# A nanobody against a Pocillopora C-type lectin domain-containing protein

The starting design was a 118-residue nanobody (VHH) that sat across a helix of its target, a C-type lectin domain-containing protein from Pocillopora. All structures and binding outcomes here were predicted by a computer model, and none was measured.

Target sequence: MDRVCLCSILLSVPVKKNFSGSSYNFYRSNGKRYNWETSKTICEQYGYNLVSIESREEWNFLNRTIQKEDTSEYFIGLWRDTSTEEWRWLSDNSTVNASSRGQWPWARDEPNNGNDNGEENCAQMYKDYLGNIGRYNDVRCTSDNDKAGFICEFRGGGDNKLIIHITRN

Starting nanobody: QVQLQESGGGLVQPGGSLRLSCAASGSISRIFAMGWYRQVPGKERELVATIFIDDLLLFADSARGRFTISRGNAKNTVYLQMNNLKPEDTAVYYCWSELSGGFGEGTWGQGTQVTVSS

A model of the two together, with the target as the first chain:
Amino acid sequence: MDRVCLCSILLSVPVKKNFSGSSYNFYRSNGKRYNWETSKTICEQYGYNLVSIESREEWNFLNRTIQKEDTSEYFIGLWRDTSTEEWRWLSDNSTVNASSRGQWPWARDEPNNGNDNGEENCAQMYKDYLGNIGRYNDVRCTSDNDKAGFICEFRGGGDNKLIIHITRN
Amino acid sequence: QVQLQESGGGLVQPGGSLRLSCAASGSISRIFAMGWYRQVPGKERELVATIFIDDLLLFADSARGRFTISRGNAKNTVYLQMNNLKPEDTAVYYCWSELSGGFGEGTWGQGTQVTVSS
Repeated sequence: MDRVCLCSILLSVPVKKNFSGSSYNFYRSNGKRYNWETSKTICEQYGYNLVSIESREEWNFLNRTIQKEDTSEYFIGLWRDTSTEEWRWLSDNSTVNASSRGQWPWARDEPNNGNDNGEENCAQMYKDYLGNIGRYNDVRCTSDNDKAGFICEFRGGGDNKLIIHITRN
Repeated sequence: QVQLQESGGGLVQPGGSLRLSCAASGSISRIFAMGWYRQVPGKERELVATIFIDDLLLFADSARGRFTISRGNAKNTVYLQMNNLKPEDTAVYYCWSELSGGFGEGTWGQGTQVTVSS
């Protein structure tokens, strides 16, 4: 059955999963250029947040899920507060220790602030980049990335819906 | 720093149509998303539709198939075409915009009333 909407681009259909009392929507790359800011807004408009990864068990769950998909990286709810220089989760402002570059959960040599101090204040999670499986990388918040997806998390409350069609002529 | 002005609201019979317009002014170069929320008295605002600067679209389930959102040639104007209106669509409709670097601090219009009644 063919759909008839030919003039607009819709958000991709997410992979939906539940883990430990939370719901997760994994939005895969669809050739459109997402950036971290756009991904954050999308999650929030539906009552979700970009994912916060606060335990090894949650990390393992997310990592196993993304390993089954074609998308090579996903924006996550981790950002650098430039006033304190600490990496924090959007959901609860808790901090992530980045004082030891290259230690889990960061990818090798990350976070490196893009070598342009102050410009890579947002984060993504790799599927697998040069052996960095499930590890984090800092990115510019406003740079588009047509290979990235993003992960939204819902921890109860809020009631939201999303409809995605990809139509052909 | 961004001002939003809605227009096009009004009274319409069930099954009718309305087209809402929203014009943005001020620091419009930072806008990366515009769209519409609606609010019924006593309830929280809810998303209706969003259009991002790269033409990515989001819709609430209640709007799917009946509403469309588009951007004008000037890129600082957004339209919401509402078809097959139902009494449940009665609400104040707010234009909304999101600014780059604002960390979720959106800008709201004053709202326009849409009333669907027989």

Residues are numbered sequentially along each chain, without an antibody numbering scheme.

At one end of the helix, target Q45 formed hydrogen bonds with binder Y37 and T50 and lay against binder L47 and W96. In the middle, CDR2 residue F52 covered target T38, T41 and I42. At the other end, target E37 met binder F32 and hydrogen-bonded to S100 and the G101 backbone in CDR3. Binder L56, L57 and L58 lined the target's S8 to L11 stretch, while binder F103 rested on target W36 and W79.

Each variant was built on the best design so far, called the template, and compared with it. All swaps were in the binder.

## F32L and L56I

With F32L and L56I, predicted affinity fell sharply. In the template, CDR1 residue F32 lay against target E37, and L56 against target I9, L10 and L11. Both swaps kept hydrophobic character while altering shape, yet the variant could not be placed reliably, leaving no new contacts to explain the loss.

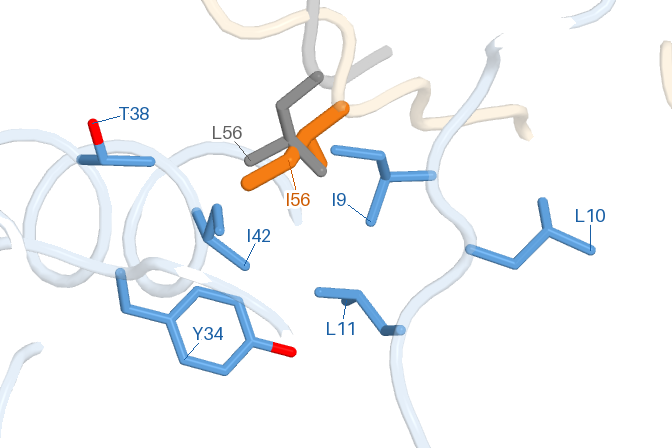
L56I is shown with the old side chain in gray, the new one in orange, and target I9, L10, L11, Y34, T38 and I42 in blue. Throughout, dashed lines are the polar contacts of just the one model drawn; the description keeps to bonds found in a majority of the models.

## L57H and F59L

The CDR2 pair L57H and F59L scored below the template. Histidine still touched target S8 but lost the backbone hydrogen bond to target I9, and leucine gave up F59's faint contacts with target Y46 and I163. The binder shifted, suggesting a loosened edge of the interface.

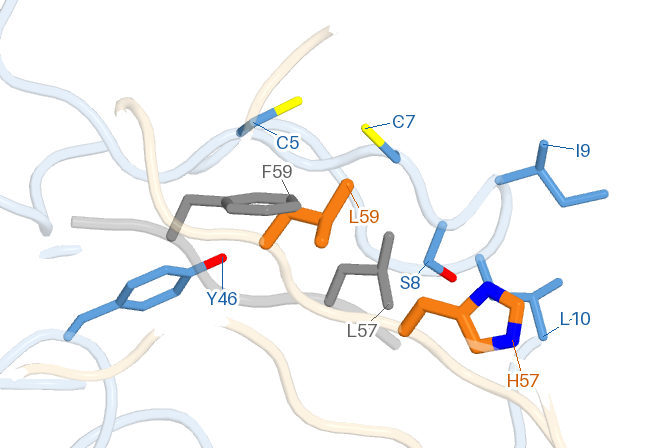
L57H and F59L are shown with target S8, I9, L10 and Y46.

## L56F and L57M

Together, L56F and L57M were predicted to be very harmful. The two leucines had followed target S8 to L11, and their replacements gave no dependable binding arrangement. Hydrophobicity alone was apparently not enough along this stretch.

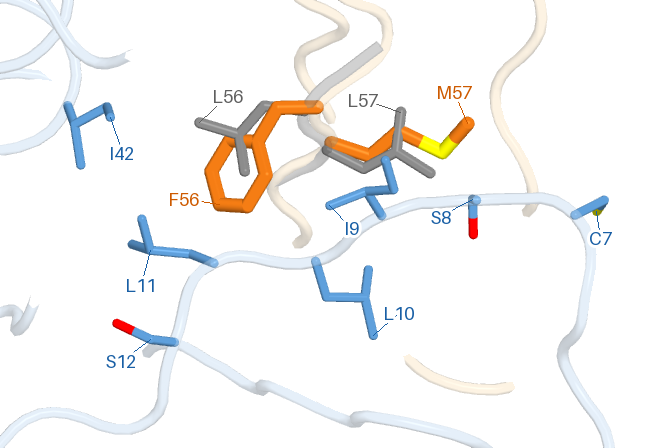
L56F and L57M are overlaid on the template's pose beside target S8, I9, L10 and L11.

## F52Y and G102F

Predicted binding was greatly reduced by F52Y and G102F. F52 had covered target T38, T41 and I42, whereas G102 only grazed target E37. A hydroxyl can be costly to bury and a new ring needs room, but without a trustworthy pose neither explanation could be checked.

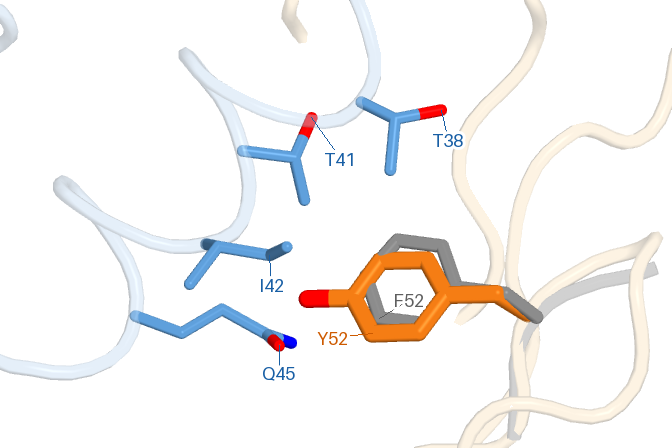
F52Y is laid onto the template's pose with target T38, T41, I42 and Q45.

## L56I and F103Y

The variant carrying L56I and F103Y scored below the template. The binder moved, and residue 56 left target I9 to L11 for target Y34 and I42. Y103 merely brushed target K40, losing phenylalanine's backbone hydrogen bond there and its packing against target W36 and W79. Uncovering those tryptophans may have been the cost.

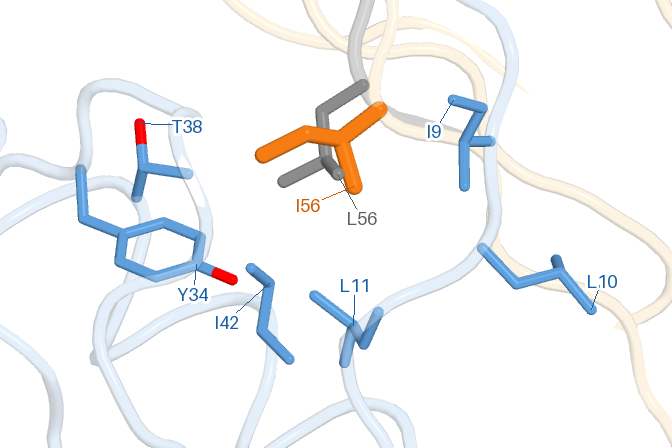
L56I appears among target I9, L10, L11, Y34, T38 and I42.

## F32G and L58N

Swapping in F32G and L58N made predicted affinity fall steeply. Glycine removed the ring beside target E37, and asparagine put a polar amide where leucine had met target L11, I42 and Y46. Either loss of nonpolar surface could explain why no convincing complex emerged.

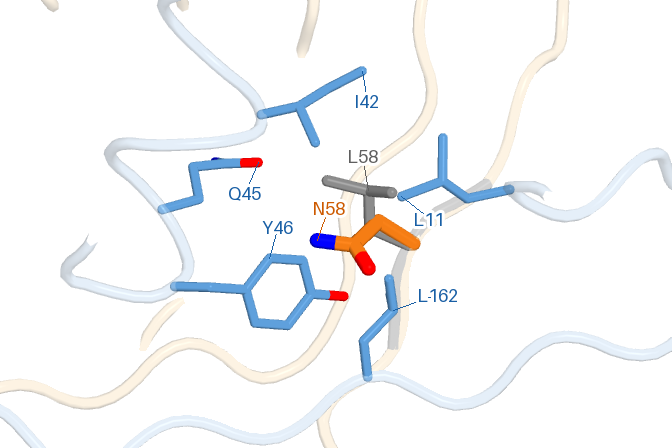
L58N is overlaid on the template's pose near target L11, I42, Q45, Y46 and L162.

## F59M and G104W

F59M with G104W scored far below the template. Both positions had been peripheral, F59 skimming target Y46 and I163, and G104 skimming target K40 and E44. These light contacts did not explain the result, and the variant's placement was uncertain.

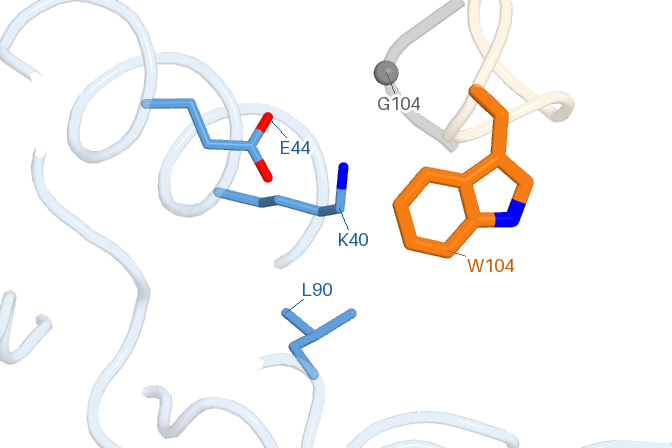
G104W is laid onto the template's pose beside target K40, E44 and L90.

## T50A and D55E

The combination of T50A and D55E was predicted to be strongly harmful. Alanine lacked the hydroxyl with which T50 could hydrogen-bond to target Q45, while D55 had hardly touched target I9. The missing hydroxyl seemed the likelier cause, though there was no reliable pose to confirm it.

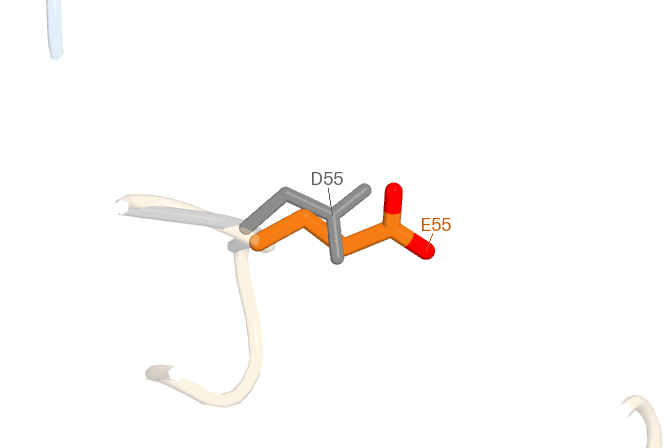
D55E is overlaid on the template's pose, with no target residue near enough to draw.

## F32L and S100R on the starting design

Predicted binding was reduced with F32L and S100R. Leucine kept the contact with target E37, but arginine lost serine's hydrogen bond to that glutamate and scarcely touched it. Placing a positive charge near a negative one did not produce a salt bridge.

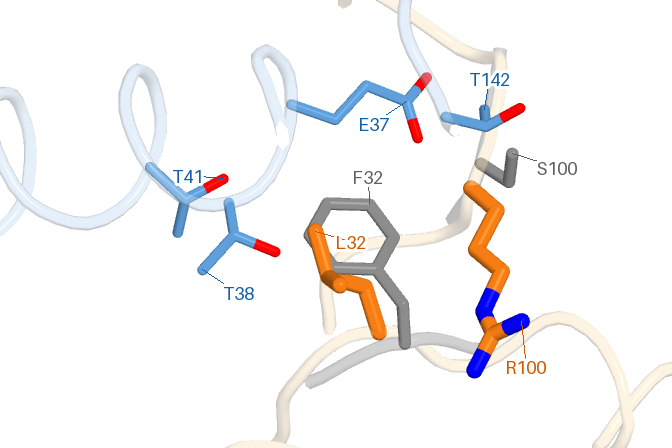
F32L and S100R are shown with target E37, T38, T41 and T142.

## L56I and E98K

With L56I and E98K, predicted affinity rose. Residue 56 traded target I9 to L11 for target Y34, whose ring is a reasonable partner for isoleucine. In CDR3, E98 had just grazed target T41, and K98 now lay near the like charge of target K40. Binder D54 also approached the like charge of target D144. Both pairings should repel, so the contacts did not readily explain the gain. The two swaps were carried forward in the new template.

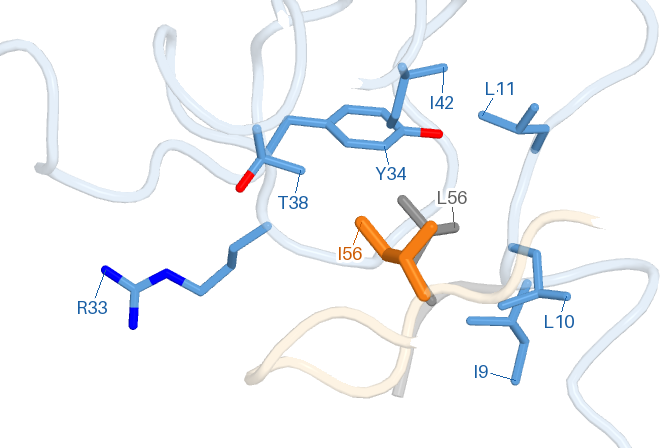
L56I is shown with target I9, L10, L11, R33, Y34, T38 and I42.

## F32K and G101K

F32K and G101K greatly reduced predicted binding. In this template F32 lay against target E37 and T41, and the G101 backbone hydrogen-bonded to that same glutamate. The lysines gave no credible pose, perhaps because charge could not replace a flat ring or a compact, flexible glycine.

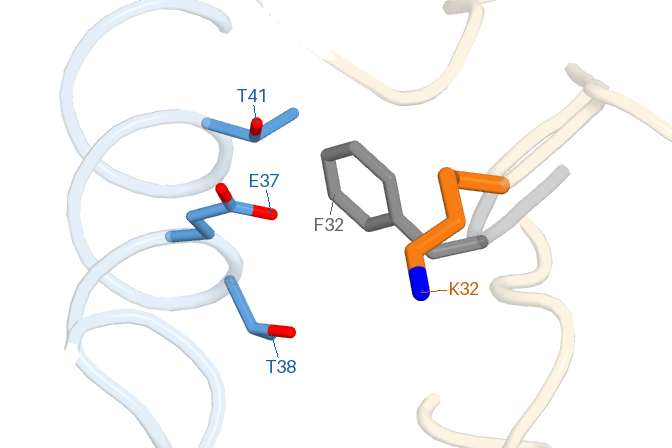
F32K appears beside target E37, T38 and T41.

## F32L and S100R on the L56I, E98K template

Repeated on this template, F32L and S100R were again predicted to be harmful. Leucine retained target E37 and T41, while arginine lay against E37 without serine's hydrogen bond. The binder shifted, bringing its F103 onto target K40 and L90 and parting its D54 from target D144, but these changes evidently did not compensate.

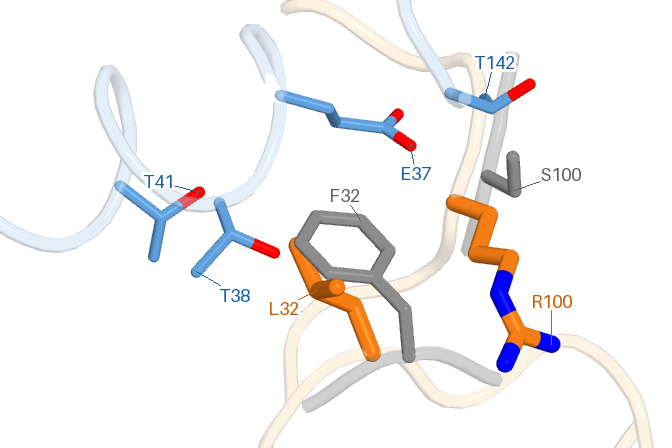
Target E37, T38, T41 and T142 are drawn around F32L and S100R.

## S100D and F103V

Predicted affinity fell a long way with S100D and F103V. Aspartate lost the hydrogen bond to target E37, plausibly through repulsion, and the smaller valine left target W36 and W79. The binder's G101 also lost its bond to E37 as the pose moved. New contacts elsewhere, including binder F59 with target L10, did not make up the difference.

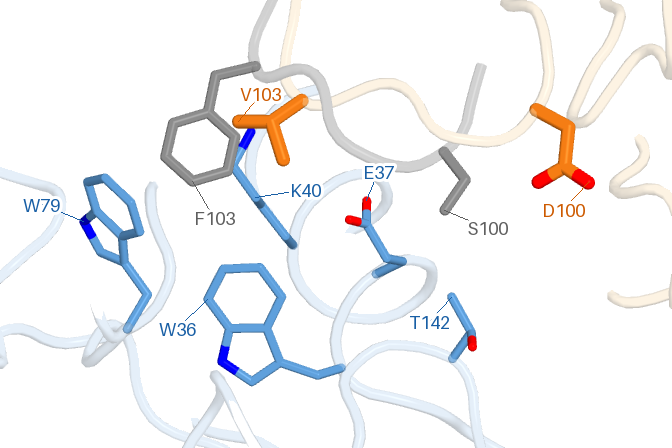
F103V and S100D are shown with target W36, E37, K40, W79 and T142.

## F32L and F103P

F32L paired with F103P scored below the template. In an altered pose, leucine kept target E37 but lost target T41, and proline made no lasting contact where phenylalanine had covered target W36 and W79. Lost packing was a plausible cause, and proline may also have constrained CDR3.

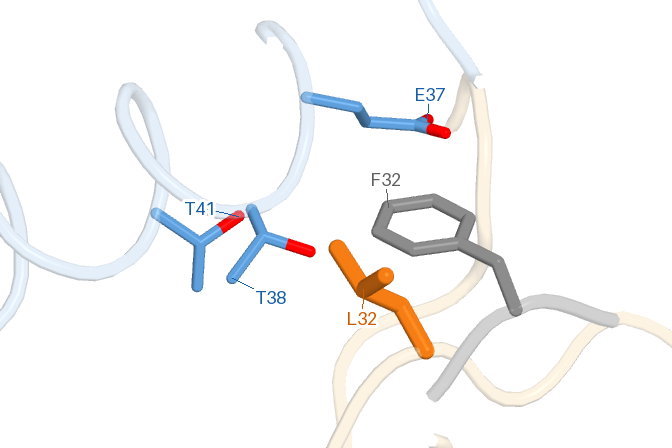
F32L appears with target E37, T38 and T41.

## D54N and G102I

Predicted binding was improved by D54N and G102I. D54 had faced the like charge of target D144, whereas neutral N54 packed against it and hydrogen-bonded both to it and to the target's R33 backbone. G102 had only brushed target E37, but I102 settled against the largely nonpolar patch of target W36, W79, C122 and C141, with a backbone hydrogen bond to target K40.

As the pose adjusted, binder F103 gave up target W36, and binder K98 was no longer close to the charge of target K40. Relief of repulsion and added burial probably both helped, although their shares could not be separated. This variant became the template.

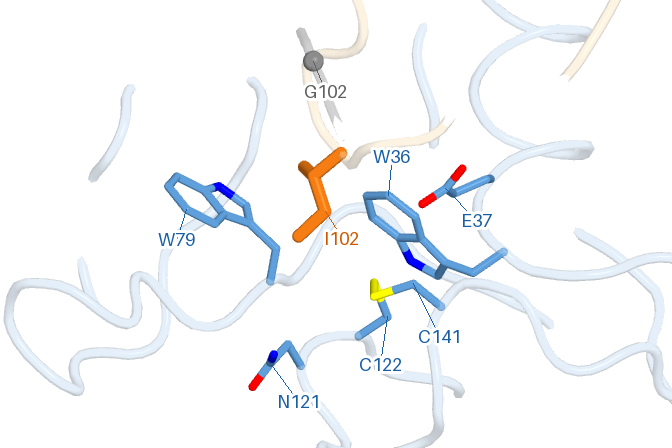
G102I is shown with the old binder laid onto the new pose, among target W36, E37, W79, N121, C122 and C141.

## I53D and S100R

I53D and S100R left predicted binding essentially unchanged. Residue 53 had no stable target contact before or after. Arginine gave up serine's hydrogen bond to target E37 and lay against target T142, suggesting that the bond was replaceable in this setting. Neither swap was kept.

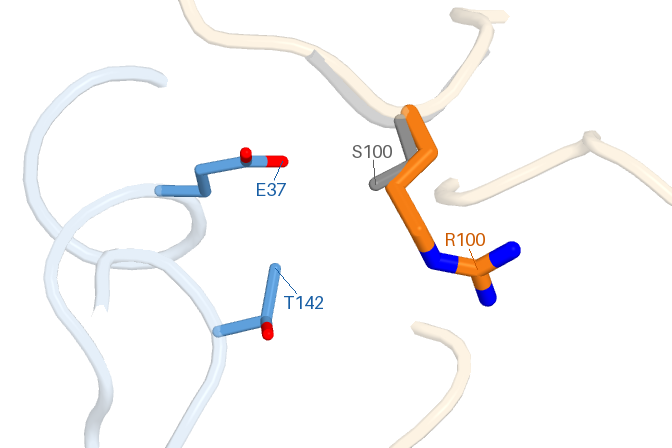
S100R is drawn with target E37 and T142.

## F52N and N54G

The variant with F52N and N54G scored far below the template. N52 kept only a slight touch on target T38, where the ring had also covered T41 and I42. G54 lost the hydrogen bonds to target R33 and D144, and framework residues Y37 and L47 lost contacts with target Q45. The CDR2 changes thus appeared to loosen the grip along the helix.

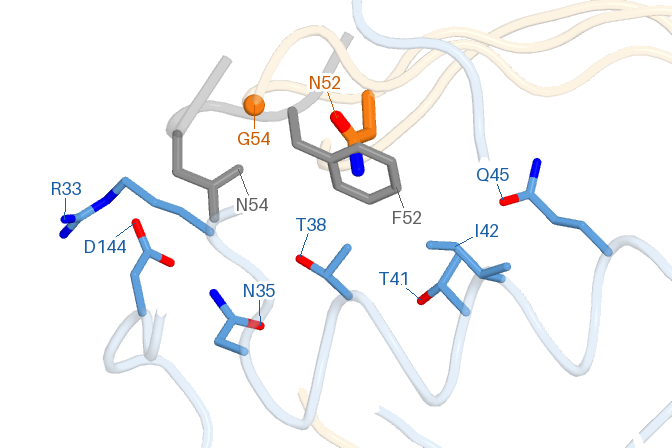
F52N and N54G are shown with target R33, T38, T41, I42, Q45 and D144.

## W96A and G101D

W96A and G101D were predicted to be severely harmful. Alanine lost tryptophan's packing against target Q45, while D101 preserved the backbone bond to target E37. Farther away, binder N54 lost its hydrogen bond to target D144. The missing ring may have mattered, but so may the new negative charge near E37.

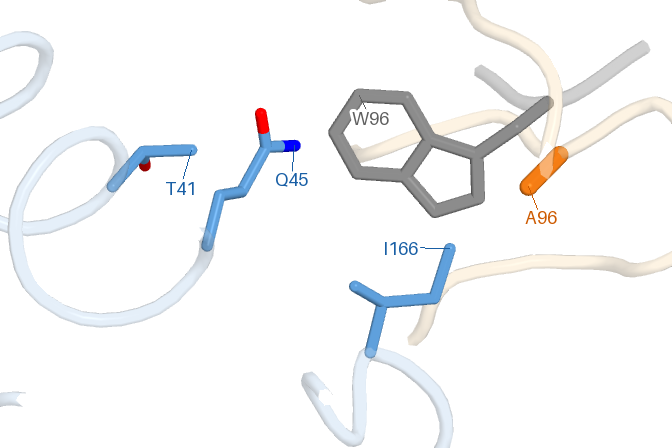
W96A appears with target T41, Q45 and I166.

## The final design and what the target wants

The best design carried D54N, L56I, E98K and G102I. Its predicted binding was far better than that of the starting design, and its interface was modelled with confidence.

Final nanobody: QVQLQESGGGLVQPGGSLRLSCAASGSISRIFAMGWYRQVPGKERELVATIFINDILLFADSARGRFTISRGNAKNTVYLQMNNLKPEDTAVYYCWSKLSGIFGEGTWGQGTQVTVSS

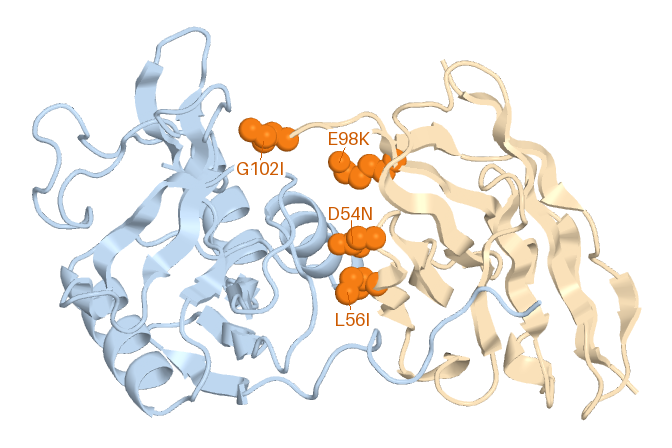
The whole final complex is shown with the target in pale blue, the binder in pale orange and the side chains that differ from the start as orange spheres.

The predictions favored a binder that held the target helix along its length. That meant phenylalanine at 52 over target T38, T41 and I42, phenylalanine at 32 beside target E37 and T38, and leucine at 58 against target L11, I42 and Y46. Around target Q45, they favored hydrogen bonds from binder Y37 and T50, with packing from binder L47 and W96.

Beside the helix, the preferred binder had a neutral amide at 54 for target D144 and R33, an aliphatic side chain at 102 for the target's tryptophan and cysteine patch, and phenylalanine at 103 for target W79 and L90. Binder I56 and K98 ended up against target Y34 and T41 respectively, but L56I came out ahead only alongside E98K. Binder S100 and G101 hydrogen-bonded to target E37, although the final template tolerated arginine at 100 together with aspartate at 53.

The predictions argued against shrinking the binder's aromatic residues at 32, 52, 96 and 103, making 52 or 58 more polar, and placing acids at 100 or 101. Because every variant carried two swaps, each of these single-position preferences remains an inference.